# Side-chain swaps in a minibinder against an anti-sigma factor antagonist

The starting design was a 93-residue minibinder that lay against a largely helical face of an anti-sigma factor antagonist from Clostridiaceae. All structures and outcomes described here were computed, and none was verified by measurement.

Target sequence: MIIETYIQEHIKIVKISGEVNFENYREFGEGLMRSIKGSHNILLDLEGLTYLNSMGLSCIVKAYAFVKKDKRDFKLCALKEPIKKLFTITKLDKMIALYETLEDARSAYKK

Starting binder: NSSKKAAKKIIKELKKEGKKLSKKYGDVDSSELIRVFLEVLRKNKDAFSEKAFKELVLIFKSFEDDDLDEDFLLDWFERLIEAIVEYGKITIQ

Predicted complex (target, then binder):
């Protein structure tokens, strides 16, 4: 799994690619927590994320909690259907803002 | 049904134990809160398959060193327990 970060229009975009599984969820969690440090609002781009288990999902929830506690916004975009299903069965889609595309999420931040 | 009843019982017990700690000590360390939550989970392990129970234990333990408030942890753990009861698993294939 790969985590790439870049800043665009004052938003830190955290792009996640590959699979998050029982072998690498600790590495994912640590990398994600490092990626959200700072003062920027966060957008997770999940277009490249092909597999996510419950440990990986909990890593994302933890990151959300820290960003919200820090009074910053945390949004997700481009979830593949199997991964979106994890968010709906846990009702996280009602707690965390999800967008179909990167552009939709960026537009939401400009408002 | 008996699974949904068991899930509600576990969640109620988690909330009760968390409130007891907060009342007694004020600011409760996350590691102590998680330790108490793990005891509740173990008392109720027959409500879950062995695989689901082990997964829940791992998830609960993953939060023990974090500075997250009790209300957030309870909300997340409630969502997990309800999802497991209703759908059997949280993982996508």
């Amino acid at each position: 799994m790969i985590i790439e970060t870049y800043i665009q229009e004052h938003i830190k975009i955290v792009k996640i690619s590959g699979e998050v599984n029982f072998e690498n969820y600790r590495e994912f969690g640590e990398g994600l927590m490092r990626s959200i440090k700072g003062s920027h609002n966060i957008l997770l781009d999940l277009e490249g994320l092909t597999y996510l288990n419950s440990m990986g999902l909990s890593c994302i929830v933890k990151a959300y909690a820290f960003v919200k506690k820090d009074k910053r916004d945390f949004k997700l975009c481009a979830l593949k259907e199997p991964i979106k299903k994890l968010f709906t069965i846990t009702k996280l889609d009602k707690m965390i803002a999800l967008y179909e595309t990167l552009e939709d999420a960026r537009s939401a931040y400009k408002k | 049904n008996s699974s949904k009843k068991a899930a509600k019982k576990i969640i109620k017990e988690l909330k009760k134990e968390g409130k007891k700690l907060s009342k007694k000590y004020g600011d409760v360390d996350s590691s102590e809160l998680i330790r108490v939550f793990l005891e509740v989970l173990r008392k109720n392990k027959d409500a879950f398959s062995e695989k689901a129970f082990k997964e829940l234990v791992l998830i609960f333990k993953s939060f023990e060193d974090d500075d997250l408030d009790e209300d957030f942890l309870l909300d997340w753990f409630e969502r997990l327990i309800e999802a497991i009861v209703e759908y059997g698993k949280i993982t996508i294939q």

On the binder's third helix, E55 hydrogen-bonded to target S54, while L58, I59 and F63 together covered target S54, M55, S58 and K62. In the following loop, D66 and D67 formed salt bridges with target K62 and K69. The fourth helix set F72 and W76 on a hydrophobic patch around target V61, R79 against the target backbone, and Y87 on target I89. The binder's tail reached target Y51 and its surroundings.

Each mutant was built from, and compared with, the best design up to that point, called the parent sequence.

## D67L + A83N

For the D67L + A83N mutant, binding was expected to be far weaker than the parent sequence's. Binder D67 had held target K69 through a salt bridge and a backbone hydrogen bond, whereas leucine found no lasting partner. Binder A83 had only grazed target I89 and T90, and the larger asparagine rested on target K91. Binder F72 gained target M95, but W76 and R79 lost their hydrogen bonds to target S58 and T90, respectively. The missing polar contacts probably mattered, although neither swap could be singled out.

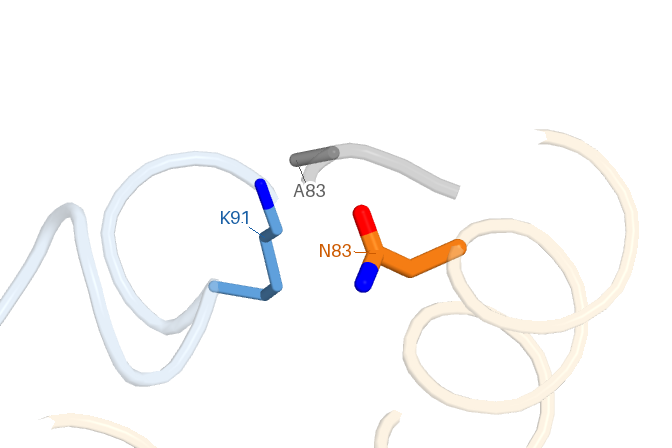
A83N beside target K91, with the old binder laid onto the new pose, the old side chain in gray, the new one in orange and the target in blue. Each close-up shows one of several predicted models, with close polar atoms joined by dashes; the text counts only contacts that most of the models share.

## F72R + D75E

The binder with F72R + D75E was predicted to bind far less avidly than the parent sequence. Binder F72 had covered target V61 and A65, while D75 had only skimmed target M95. The mutant could not be placed reliably on the target. Putting a charge on a nonpolar patch was a likelier cause than lengthening a peripheral acid, but the swaps were not separated.

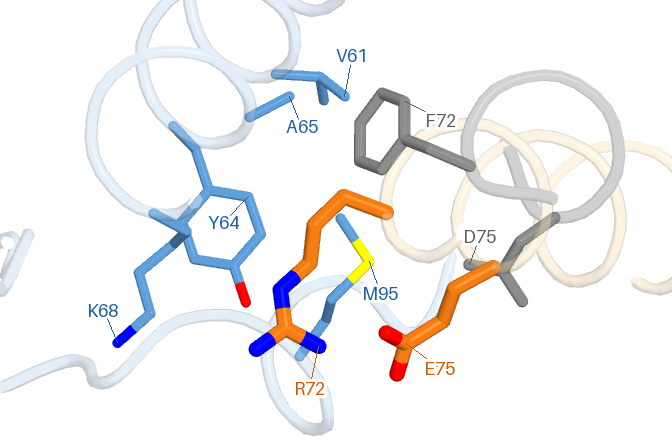
F72R + D75E with target V61, Y64, A65, K68 and M95.

## E55I + I59S

Modelling indicated that E55I + I59S greatly weakened the interface. In the parent sequence, E55 had hydrogen-bonded to target S54, and I59 had lain against target S54 and M55. No dependable binding arrangement emerged for the mutant. An isoleucine side chain cannot hydrogen-bond and serine offers little nonpolar surface, so both swaps may have contributed.

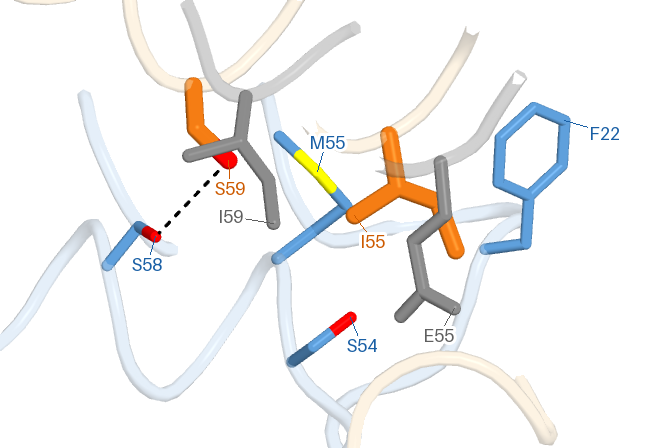
E55I + I59S with target F22, S54, M55 and S58.

## S62D + R79M

S62D + R79M was predicted to render the binder far less potent at binding than the parent sequence. Binder D62 kept serine's backbone hydrogen bond to target K62 and added a salt bridge. M79 leaned on target K91 and M95 but gave up arginine's hydrogen bonds to the backbone of target T90 and K91. Elsewhere, binder E82 paired with target K91, while F63 and W76 lost some packing. The new salt bridges apparently could not offset these losses, though the blame could not be assigned to one swap.

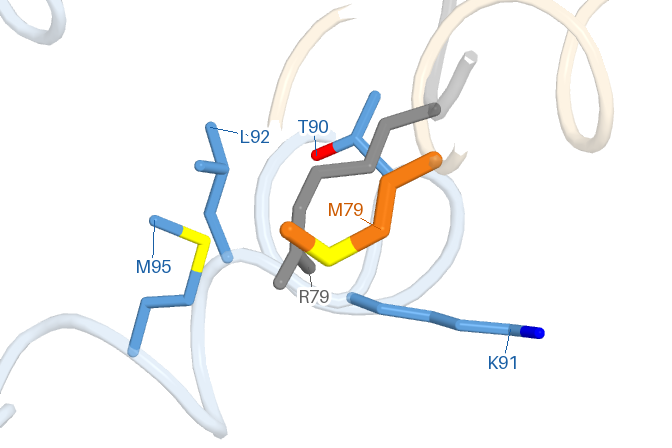
R79M with target T90, K91, L92 and M95.

## Y87G

With Y87G, the expectation was weaker binding than the parent sequence's. The tyrosine had rested on target I89, and glycine left nothing in its place. In the binder's tail, Q93 gained target Y51 while I92 lost target L86. The cost probably came from removing the ring, perhaps compounded by glycine's tendency to destabilize helices.

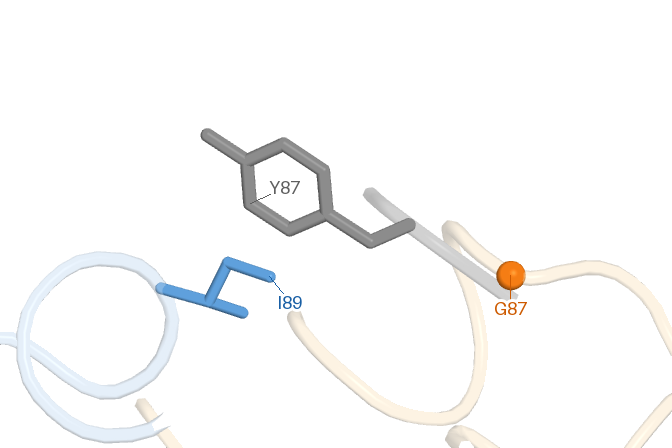
Y87G beside target I89.

## I92V

The I92V mutant was predicted to bind about as avidly as the parent sequence, and the swap was not kept. Binder I92 had touched target Y51, P82, I83 and L86, whereas the shorter valine made no persistent contact. Binder L58 meanwhile picked up target F22. The contacts did not readily explain the tie, although this tail packing may have been worth less than its extent suggested.

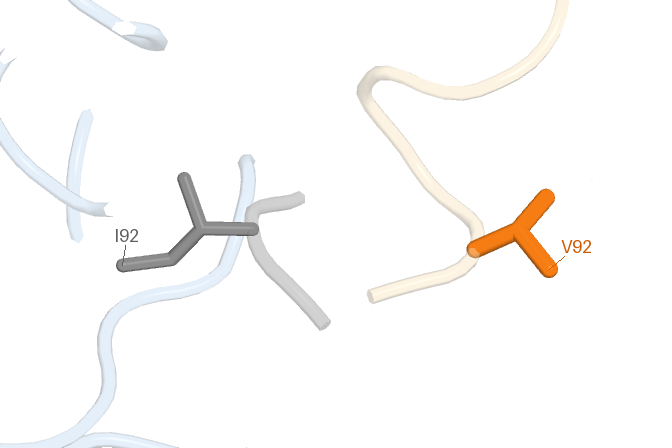
I92V, with the old binder laid onto the new pose and no target residue near enough to draw.

## R79W

In the model, R79W severely weakened the interface. Binder R79 had donated hydrogen bonds to the backbone of target T90 and K91, and with tryptophan there the binder had no well-defined position. The rigid, bulky indole presumably could not reproduce the reach and bonding of arginine. This single swap also made R79M the more plausible culprit in S62D + R79M.

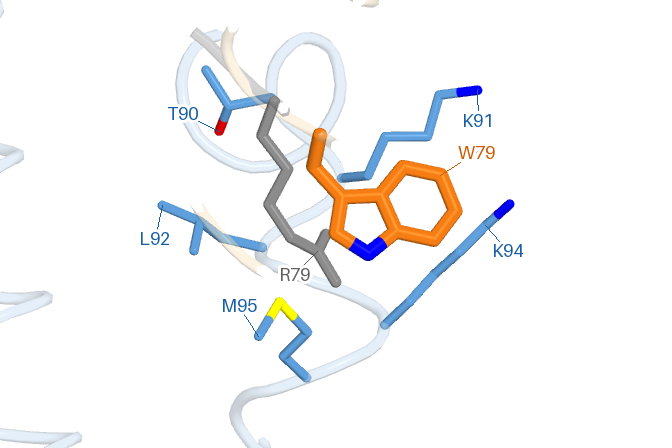
R79W with target T90, K91, L92, K94 and M95.

## I90L + T91D

I90L + T91D was computed to make the binder more potent at binding, and this mutant became the parent sequence. Binder L90 sat on target S54 as isoleucine had. Binder T91 had contacted target N53, whereas aspartate only brushed target Y51. The rest of the tail shifted: I92 traded target L86 for K85, and Q93 settled against target Y51 and hydrogen-bonded to the backbone of target L52. The benefit may therefore have come indirectly, from a better-seated tail.

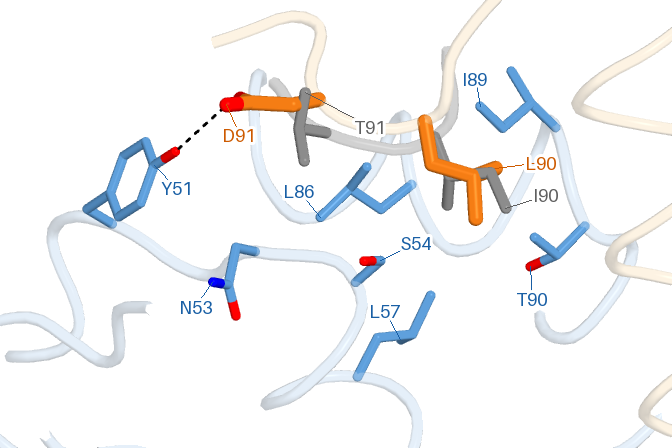
I90L + T91D with target Y51, N53, S54, L86 and their neighbours.

## I59S

For I59S alone, binding was expected to fall below that of the parent sequence. Binder I59 had packed against target M55, while serine made only glancing contact with target S54, M55 and S58. A small hydroxyl group was probably a poor partner for methionine. The penalty was milder than for E55I + I59S, suggesting that E55I had also done harm, although the parent sequences differed.

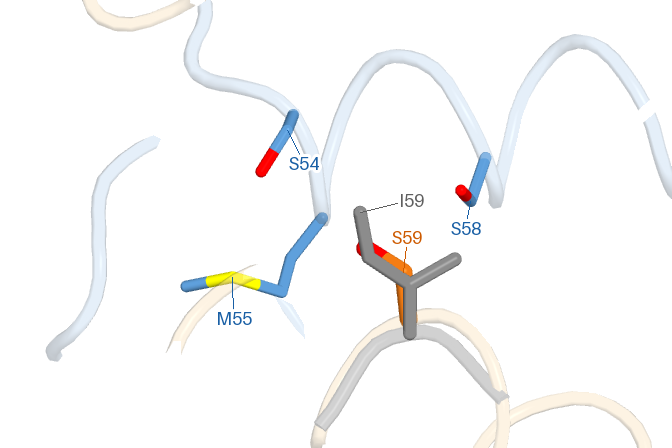
I59S with target S54, M55 and S58.

## L68Y

The binder with L68Y was predicted to bind more avidly than the parent sequence, and the swap was carried forward. Leucine had touched target A65 and F66, whereas tyrosine lay against target K62. Binder D65 took over from D66 in the salt bridge to that lysine, and D67 lost its backbone hydrogen bond to target K69. An aromatic ring suits lysine's long side chain, so the loop may have gained by gathering both a ring and an acid around it.

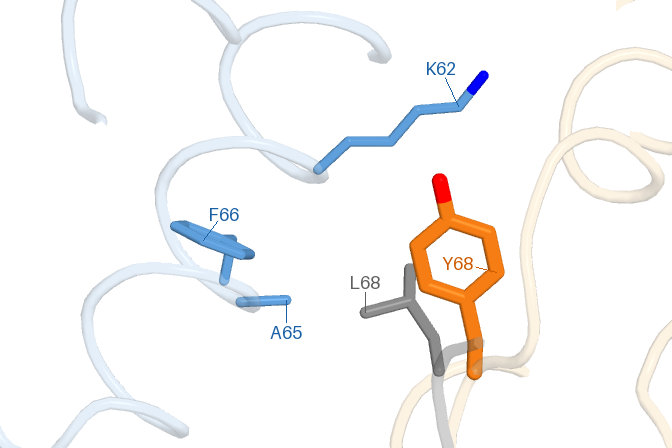
L68Y with target K62, A65 and F66.

## L58M

According to the model, L58M left the interface about as strong as before, so leucine stayed. Both side chains contacted target M55, and methionine also reached target F22. The added contact brought no evident benefit, possibly because a more flexible side chain costs more to hold in place.

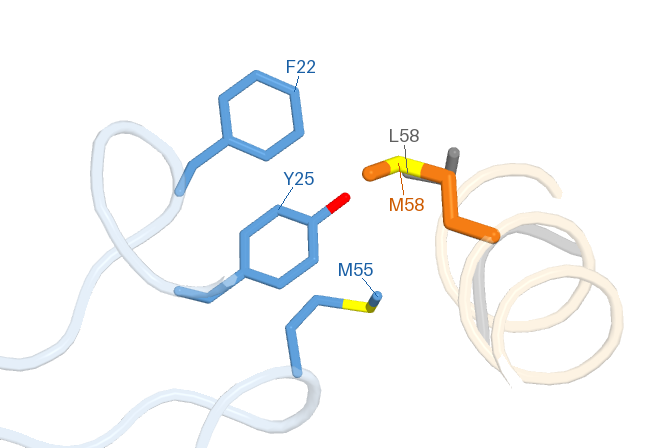
L58M with target F22, Y25 and M55.

## L56V

L56V was expected to leave the binder about as potent at binding as the parent sequence, and was not adopted. Neither side chain engaged the target consistently. Elsewhere, binder Y68, F72 and A83 gained packing, while F63 lost target S58 and R79 lost its hydrogen bond to target T90. These shifts either cancelled or mattered little, it seemed.

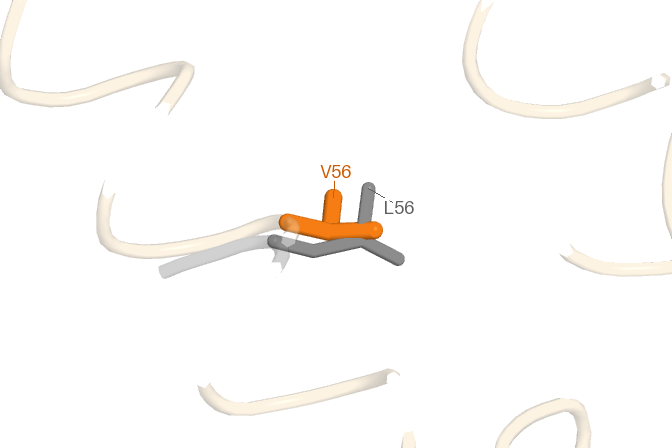
L56V, with no target residue near enough to draw.

## L90I

For the L90I reversion, predicted binding was on par with the parent sequence's, and L90 was retained. Either isomer rested on target S54, with no change elsewhere. This pointed to T91D as the likelier source of the gain from I90L + T91D, although the reversion was made with L68Y already present.

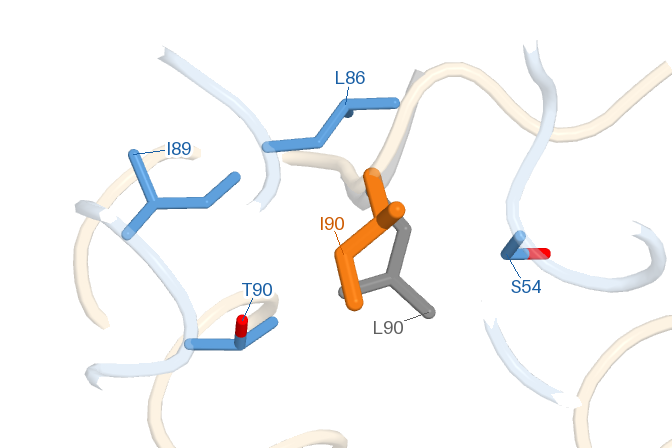
L90I with target S54, L86, I89 and T90.

## W76K + A83F

The W76K + A83F mutant was modelled as binding far less avidly than the parent sequence. Binder W76 had spanned target L57, V61, T90 and L92 and hydrogen-bonded to target S58, while A83 had sat against target I89. No trustworthy complex was obtained for the mutant. Lysine would bring a charge into a mostly hydrophobic site, and phenylalanine might crowd a space that fitted alanine. Either could have accounted for the loss.

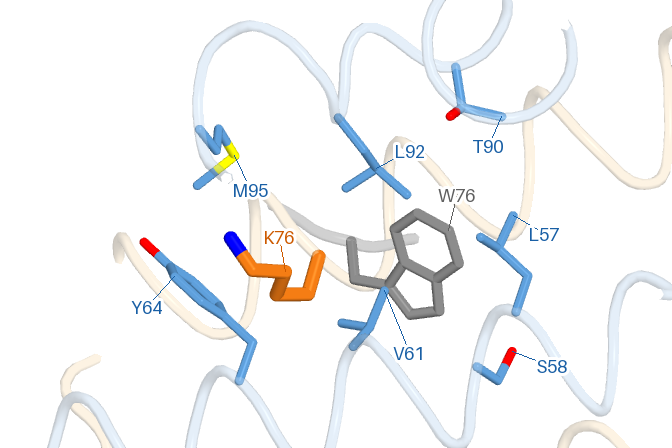
W76K with target L57, S58, V61, T90, L92 and their neighbours.

## F72W

The model indicated that F72W weakened the interface. Tryptophan covered target V61 and A65 just as phenylalanine had, but binder R79 lost its contact with target M95. The larger ring thus found no new partner and may have disturbed nearby packing, though the contacts offered only a partial explanation.

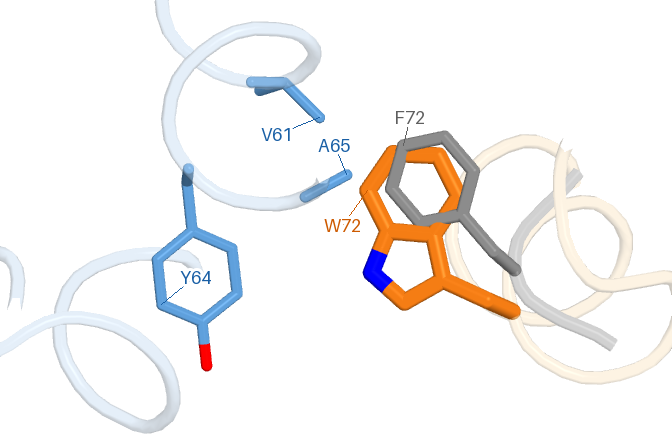
F72W with target V61, Y64 and A65.

## Y87H

Y87H was predicted to leave binding potency roughly unchanged, and the parent sequence kept its tyrosine. Histidine preserved the contact with target I89. Taken with Y87G, this suggested that the position needed a side chain able to cover the isoleucine, and that a smaller ring sufficed.

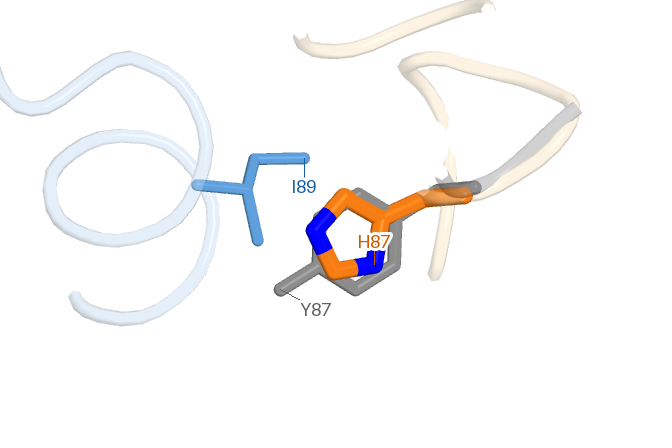
Y87H beside target I89.

## W76Y

For the W76Y mutant, binding was expected to be stronger than the parent sequence's, and the swap was kept. Tyrosine retained tryptophan's hydrogen bond to target S58 and its contacts with target V61 and L92, gave up target L57 and T90, and added packing against S58. Binder R79 gained target L92 while losing its hydrogen bond to target T90, which A83 now touched. The slimmer ring may have let the helix settle more snugly while still offering an aromatic face and a polar group.

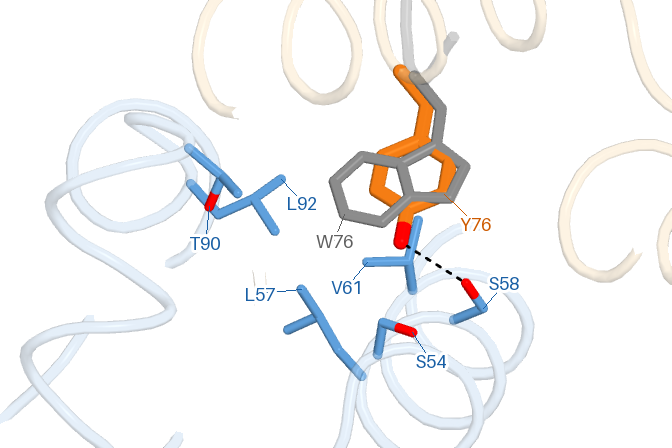
W76Y with target S54, L57, S58, V61, T90 and L92.

## L68Y + W76Y + I90L + T91D

The best design overall carried L68Y + W76Y + I90L + T91D. It was predicted to bind far better than the starting design, through a confidently modelled interface.

Final binder: NSSKKAAKKIIKELKKEGKKLSKKYGDVDSSELIRVFLEVLRKNKDAFSEKAFKELVLIFKSFEDDDYDEDFLLDYFERLIEAIVEYGKLDIQ

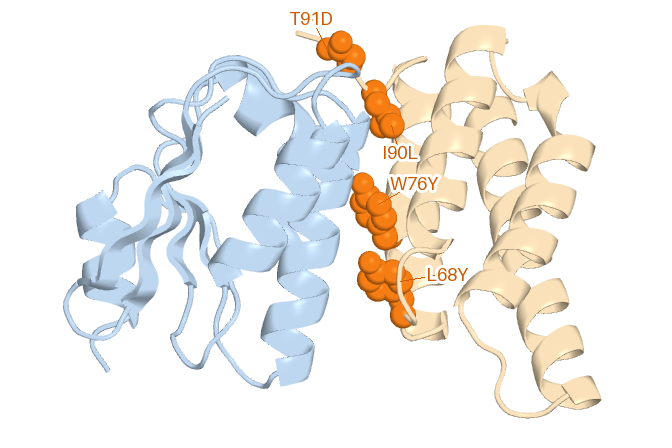
The whole final complex, with the target in pale blue, the binder in pale orange and the side chains that differ from the start as orange spheres.

The predictions favored a binder centred on moderately sized aromatics: phenylalanine at position 72 over target V61 and A65, and tyrosine at 76, covering target V61 and L92 while hydrogen-bonding to S58. Around these, they favored arginine at 79 for the backbone of target K91, a ring at 87 for target I89, and nonpolar side chains at 58 and 59 near target M55. Tyrosine at 68, alongside binder D65, suited target K62, and binder E55 supplied a hydrogen bond to target S54. In the tail, aspartate at 91 probably helped, ending up hydrogen-bonded to target Y51 while Q93 held the backbone of target L52.

Conservative swaps at binder positions 56, 58, 90 and 92 made little predicted difference. The predictions disfavored tryptophan at 72 or 79, serine at 59 and glycine at 87. On the less direct evidence of paired swaps, they also argued against positive charge at 72 or 76, larger side chains at 83, and hydrophobic replacements for the acids at 55 and 67.